# Designing a nanobody against a ketosteroid isomerase-like protein

The target is a ketosteroid isomerase-like protein from Amycolatopsis: MTANLEIDLENPDLTADPEIQNEVFMRAFNSGDGNIFNRLYREDAISNLSGGPLRGEERKQFIVDFIAKKPHLKSTVRSAWVAGDVSLVIVDFDLEVETEPGKRVTLHGSCTDVMRRGDDGKWAMVIDRPIADDMPQA

The starting nanobody, numbered sequentially along its chain: QVQLQESGGGLVQPGGSLRLSCAASGDVGLISTIGWYRQSPGKQRELVATIKSNGGTYHVYSVKGRFTISRENAKNAWYLQMNSLKPEDTGVYYCHAILILDLESWGQGTQVTVSS

In silico complex, binder last:
Amino acid sequence: MTANLEIDLENPDLTADPEIQNEVFMRAFNSGDGNIFNRLYREDAISNLSGGPLRGEERKQFIVDFIAKKPHLKSTVRSAWVAGDVSLVIVDFDLEVETEPGKRVTLHGSCTDVMRRGDDGKWAMVIDRPIADDMPQA
Amino acid sequence: QVQLQESGGGLVQPGGSLRLSCAASGDVGLISTIGWYRQSPGKQRELVATIKSNGGTYHVYSVKGRFTISRENAKNAWYLQMNSLKPEDTGVYYCHAILILDLESWGQGTQVTVSS
Repeated sequence: MTANLEIDLENPDLTADPEIQNEVFMRAFNSGDGNIFNRLYREDAISNLSGGPLRGEERKQFIVDFIAKKPHLKSTVRSAWVAGDVSLVIVDFDLEVETEPGKRVTLHGSCTDVMRRGDDGKWAMVIDRPIADDMPQA
Repeated sequence: QVQLQESGGGLVQPGGSLRLSCAASGDVGLISTIGWYRQSPGKQRELVATIKSNGGTYHVYSVKGRFTISRENAKNAWYLQMNSLKPEDTGVYYCHAILILDLESWGQGTQVTVSS
């Protein structure tokens, strides 16, 4: 566990280490500020958040609006690979979200994350695709 | 869980109009896109129109200018206004929700029949 890791969310670096990547990601997500979370992403990033790819200002605004609802994320690294300046990580997550005023549910799923090392030596998200498990039937 | 219920289908003559409604209940805060699909006899279900939570709409070529997807202000209800109906528009119309994290939900469908 990397709970005591000192993380600079103003100038974040996901690094090539999947456990550090996961901790930085959770801290930025759970900050409750989508602008902080968006700093983890390259400008040309693609997020597959709901039925297709989002990019640019549409992607950023979707994230800002979603995180403004104060979701809570827990995630655990399942698998990780690094090839040069590209990393692919699969995490298992639990995501607590508000679905109606006063009602919160927890969604379970996995996310495939692709990160790239930039010219400044810092790693940033390029492509992510979180997918929830099928919701249980009542 | 998100549940969708369609209404407004029926029998209409060519050139007529119908307004389909889709009401959502349950975990509706998870919805990011609503779509209308239709299935004609012997064919696969096909997209008709979509509306994103940001208001962006899309209509397939065969219905553009005749059908309009819309949303009730700040409510969990969506509409498909269908004008200048043709016999080829006959089918079962389904409301479809795309939720966050690629979850989805389908309504049970409402029959639209266009015949003289």

All structures and outcomes here are computed predictions, and none has been checked by experiment.

## CDR1 and CDR3 against the target's strands

What happens when the binder takes G29K and L103F together? G29, in CDR1, forms a backbone hydrogen bond with target T99, while L103, in CDR3, rests against target L107, A132 and M135. The variant is predicted to bind far worse, and it has no reliable modelled position on the target. Lysine may crowd a close backbone approach, or phenylalanine may not fit the leucine's space, but the pair cannot be separated.

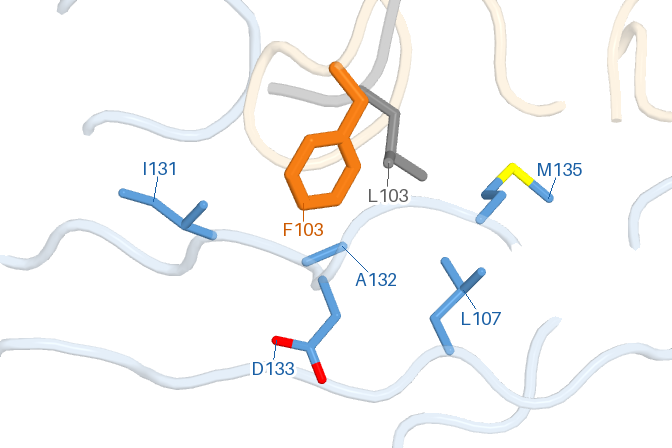
L103F is laid onto the earlier design's pose near target L107, A132 and M135, with the old side chain gray, the new one orange and target residues blue. Dashes in these pictures mark polar contacts in a single prediction; the description keeps to bonds found in a majority of the models.

How does L101W fare? The binder's L101 nestles among target F93, L107, P130, I131 and A132, and its backbone hydrogen-bonds to L49 and A132. With tryptophan, the design is predicted to bind worse. The backbone bonds survive, and the ring trades target L107 for L49, F66 and L95, while binder L30 picks up L107. Touching more of the target is no guarantee of a better fit, and the large ring may strain this hydrophobic pocket.

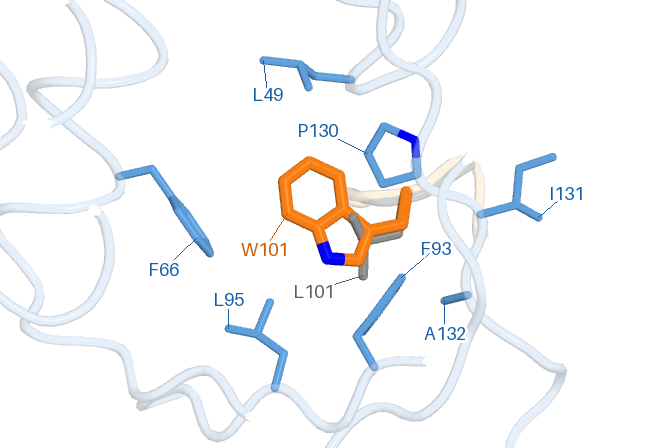
L101W is shown among target L49, F66, F93, L95 and A132.

What about L101V, paired with I98S? Valine shortens that same pocket residue, and serine replaces a CDR3 isoleucine that lies against target G51. Predicted binding is about the same, so the starting sequence remains the working design. V101 keeps the backbone bonds and still meets target F93, P130 and A132, but lets go of L107 and I131. S98 only grazes target S50 and G51. Unless the changes offset each other, the pocket seems to accept a smaller hydrophobic side chain.

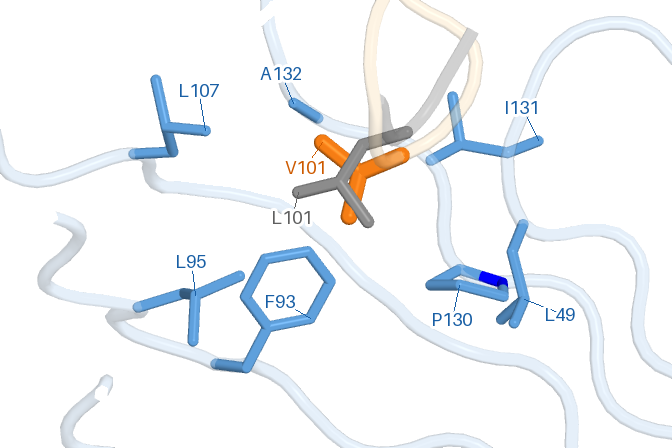
L101V is shown with target F93, L107, P130, I131 and A132.

## Around the target's S50 loop and E100

Does L99N matter, given that the binder's L99 hydrogen-bonds to target S50 through its backbone? The variant is predicted to bind far worse, and no dependable complex emerges. Asparagine could in principle make the same backbone bond, so the contacts do not explain this. The hydrophobic side chain may help hold CDR3 in shape.

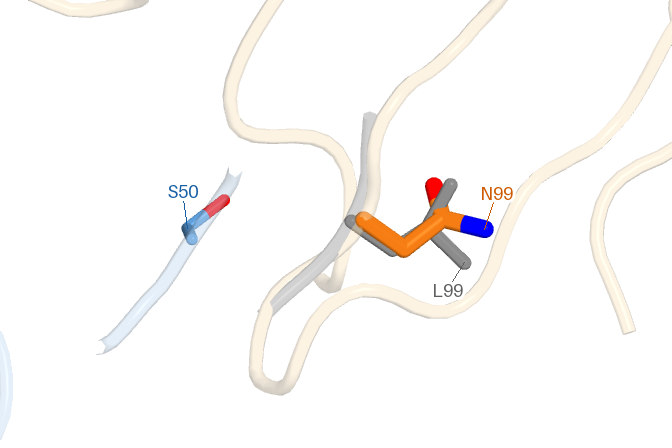
L99N is shown beside target S50.

What does G26R do in CDR1, where the binder's glycine only brushes target E100? This design is predicted to bind far worse and cannot be placed on the target with confidence. Arginine might seem a natural partner for glutamate, but a nearby opposite charge does not ensure a salt bridge. Glycine can adopt backbone angles that other residues resist, and the loop may rely on that freedom.

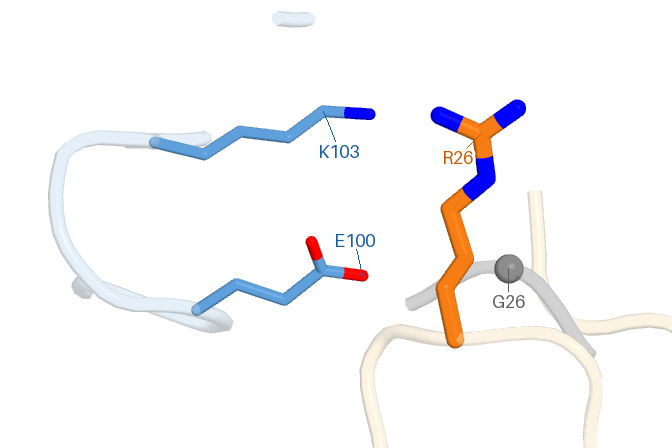
G26R is shown near target E100 and K103.

How does the interface respond to D102Y? The binder's D102 hydrogen-bonds to the backbone of target G51 and forms a salt bridge with R129. The tyrosine version is predicted to bind worse. Its ring leans on target N48, G51 and R129, and binder L103 gains contact with D134. However, the aspartate's polar bonds disappear, as do the hydrogen bonds from binder S32 and L99 to target S50. The bulky ring probably disturbs how the binder sits against this loop.

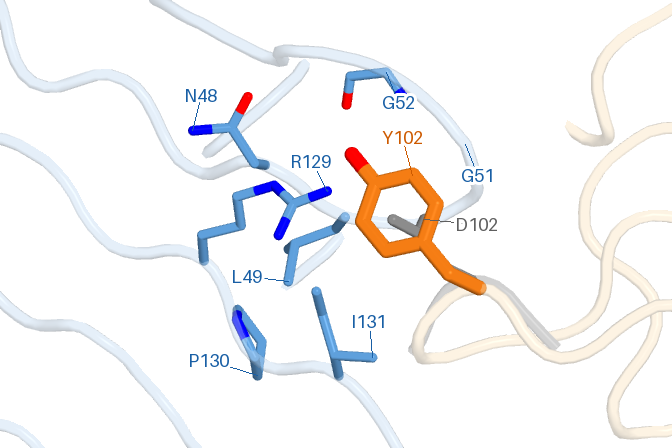
D102Y is shown with target N48, G51 and R129.

## CDR1 and the CDR3 hydrophobic patch

What comes of S32I, which replaces a CDR1 serine that hydrogen-bonds to target S50? Predicted binding is essentially unchanged. Isoleucine lies against target S50 and reaches the helix residue F62, but it has no hydroxyl for the hydrogen bond. Binder L101 also loses its backbone bond to target L49. The added hydrophobic contact and the lost polar ones plausibly cancel.

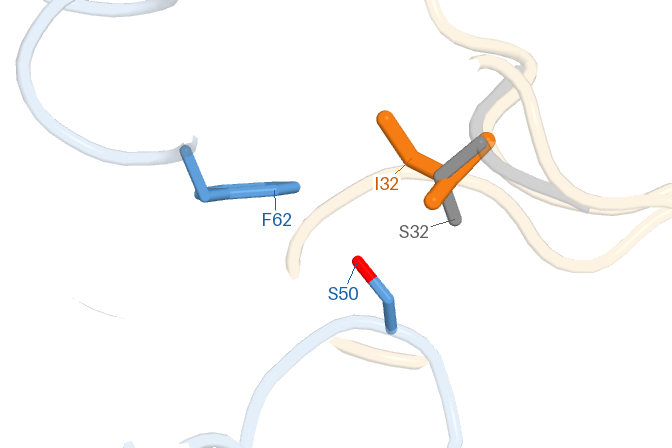
S32I is shown with target S50 and F62.

What if the binder carries I100R and L101K? I100 touches target F66 and L107, and L101 occupies the neighboring pocket by F93, P130 and A132. The pair is predicted to bind far worse, leaving no credible bound arrangement. Burying positive charges among hydrophobic residues is costly because they must give up water. That is the likely cause, although neither change is tested alone.

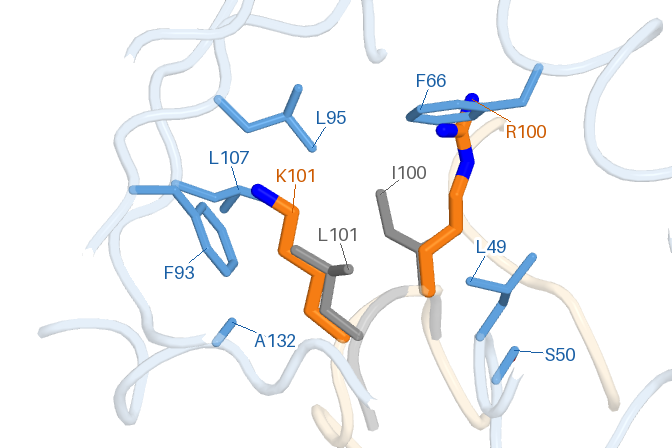
L101K and I100R are laid onto the earlier design's pose near target F66, F93, L95 and L107.

Where does S32P lead, again replacing the binder serine that bonds to target S50? Proline is predicted to bind worse. It touches S50, but makes no hydrogen bond and does not reach target F62. It seems to give up the polar contact without isoleucine's compensation, and its ring may also constrain CDR1.

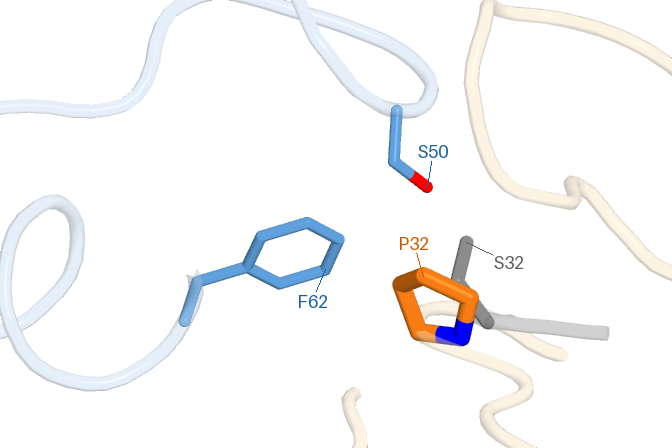
S32P is shown with target S50 and F62.

How do G26E and L103Q behave together? The first puts an acid on the binder where glycine skims target E100, and the second puts a polar amide where leucine meets target L107, A132 and M135. The result is predicted to bind far worse, with no trustworthy placement. Lost glycine flexibility, charge repulsion and lost hydrophobic contact could each contribute. Since G26R alone was as damaging, this trial says little about L103 itself.

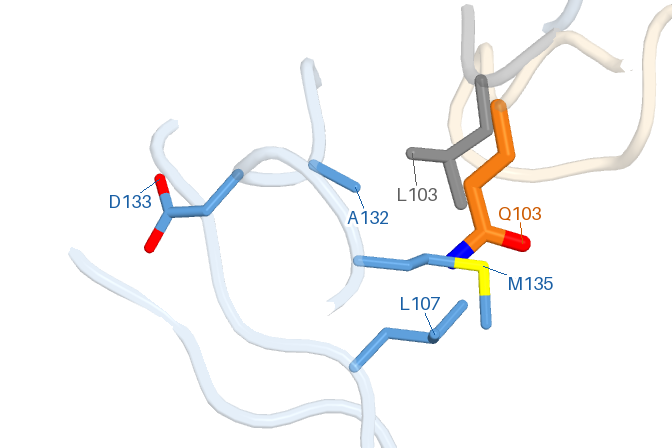
L103Q is laid onto the earlier design's pose near target L107, A132 and M135.

And what of S32T, which adds a methyl group to the binder serine that hydrogen-bonds to target S50? It is predicted to bind better and becomes the working design. T32 keeps the hydrogen bond while also pressing against target S50 and F62. Threonine appears to combine what serine and isoleucine offer separately: a hydroxyl for the polar partner and a nonpolar surface for the aromatic ring.

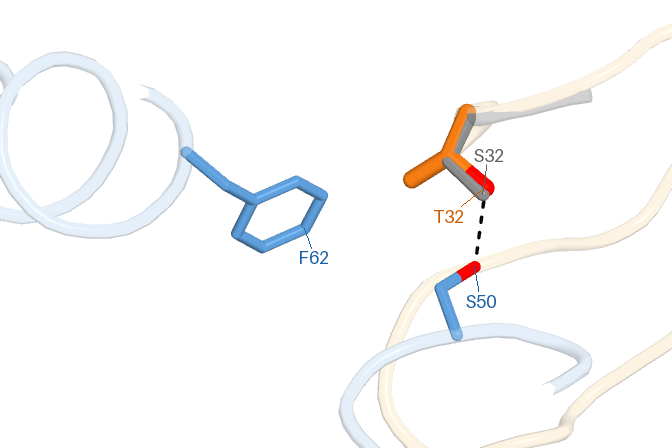
S32T is shown with target S50 and F62.

## The margins of the CDR loops

What follows from adding L99M and D102G? In the working design, binder L99 bonds through its backbone to target S50, and D102 bonds to the backbone of target G51. The variant is predicted to bind better, so both changes join S32T in the working design. Those hydrogen bonds vanish, leaving M99 in light contact with target S50 and G51, and G102 with G51, P130 and I131.

The gains lie elsewhere. Binder I100 reaches target V97, L101 exchanges I131 for L95, and T32 now bonds to the backbone of S50. CDR3 may be settling more comfortably against the strands, though this trial cannot credit either change alone. It also suggests that the trouble with D102Y was bulk more than the missing aspartate.

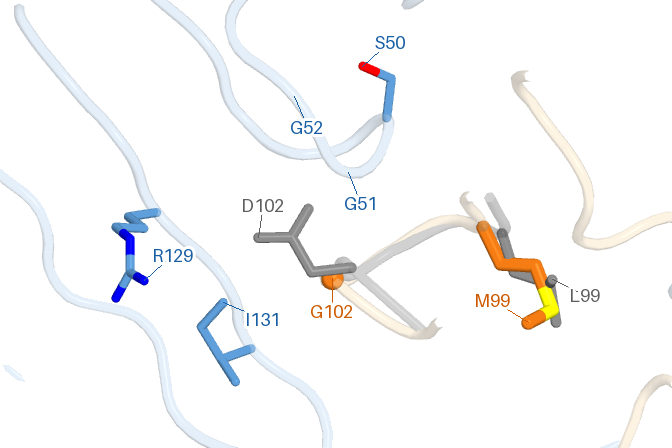
D102G and L99M are shown with target S50, G51, R129 and I131.

Do N54S and M99L shift the balance? The binder's N54, in CDR2, has only a glancing contact with target E58, and M99 is similarly loose against S50 and G51. Predicted binding stays about level, and neither change is kept. S54 has no lasting target contact, while L99 touches as lightly as methionine did. Leucine and methionine look interchangeable here, which hints that D102G drove the previous gain, although N54S clouds the comparison.

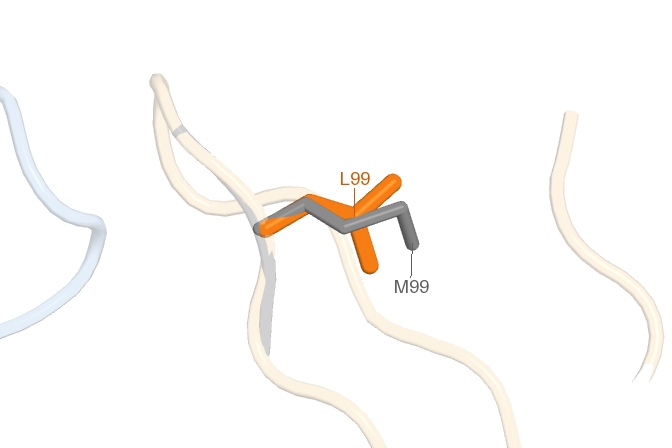
M99L is shown, with no target residue close enough to be drawn.

What does G26K bring to the binder glycine on the fringe of target E100? The lysine variant is predicted to bind worse. K26 remains only marginally in touch with E100 and forms no salt bridge. Binder D27 gains a backbone hydrogen bond to E100, and T32's bond moves off the backbone of S50, while I98 loses target G51 and I100 loses V97. Replacing the glycine may reshape CDR1 and nudge the whole binder, consistent with the setbacks in the other trials at this position.

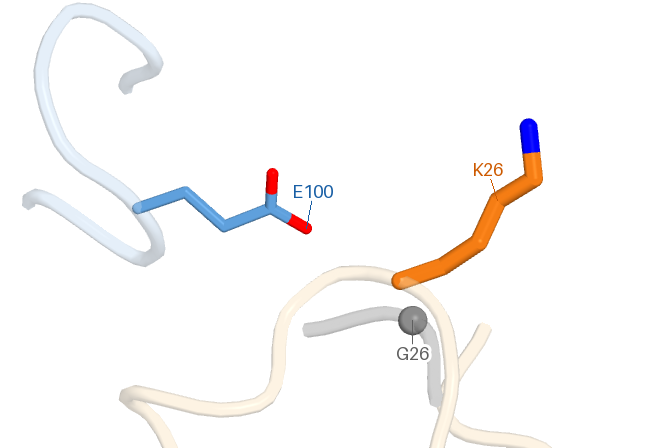
G26K is shown near target E100.

How about I98S together with E104S? Binder I98 sits against target G51, whereas E104 has no persistent contact with the target. There is no appreciable change in predicted binding, and the working design stays as it is. Neither serine engages the target steadily. Together with the earlier I98S trial, this suggests that the contact with G51 contributes little.

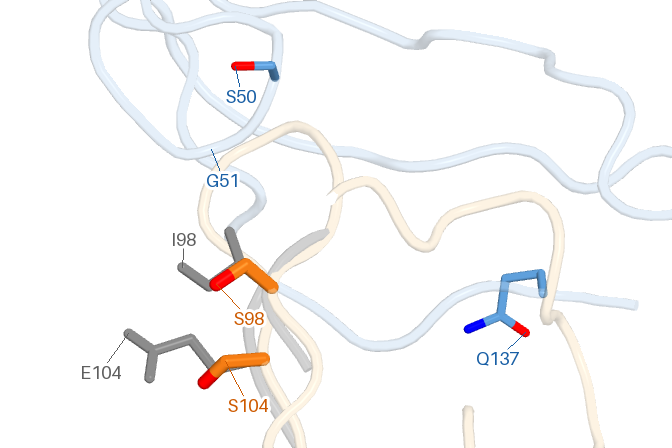
I98S and E104S are shown with target S50, G51 and Q137.

What does I98W make of that same contact between the binder's isoleucine and target G51? The design is predicted to bind worse. Tryptophan still lies on G51 and finds no new partner. Binder M99 gains a backbone hydrogen bond to target S50, and T32's bond again moves off the S50 backbone. The contacts give no clear explanation, though the ring may crowd the loop.

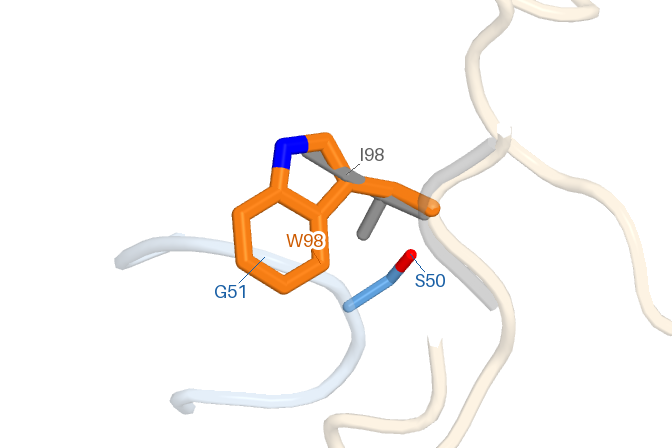
I98W is shown with target S50 and G51.

## The interface as a whole

The best design carries S32T, L99M and D102G. It is predicted to bind far better than the start, with a confidently modelled interface.

Its sequence is: QVQLQESGGGLVQPGGSLRLSCAASGDVGLITTIGWYRQSPGKQRELVATIKSNGGTYHVYSVKGRFTISRENAKNAWYLQMNSLKPEDTGVYYCHAIMILGLESWGQGTQVTVSS

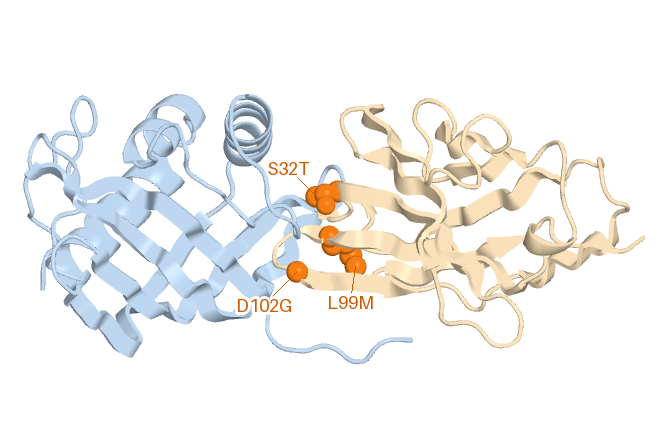
The final complex is shown with the target pale blue, the binder pale orange and the side chains that differ from the start as orange spheres.

The predictions favor a hydrophobic CDR3 core, with binder I100 against target F66, V97 and L107, and L103 against L107, A132 and M135. Between them, L101 fills the pocket at target F93, L95 and P130 and makes backbone bonds to L49 and A132. A medium-sized aliphatic side chain suits that pocket. Positions 100 and 103 were never changed alone, so their exact needs are less certain.

Beside the target's S50 loop, the predictions favor threonine at binder position 32, which both hydrogen-bonds and reaches F62. They also favor glycine at 102 alongside methionine or leucine at 99. In CDR1, they support keeping G26 and, more tentatively, G29 with its backbone bond to target T99. Binder D27 and K52 form salt bridges with target K103 and E58, though neither was tested.

The changes to avoid, on these predictions, are large aromatic rings at binder positions 98, 101 and 102, paired positive charges at 100 and 101, asparagine at 99, proline at 32 and charged replacements for G26.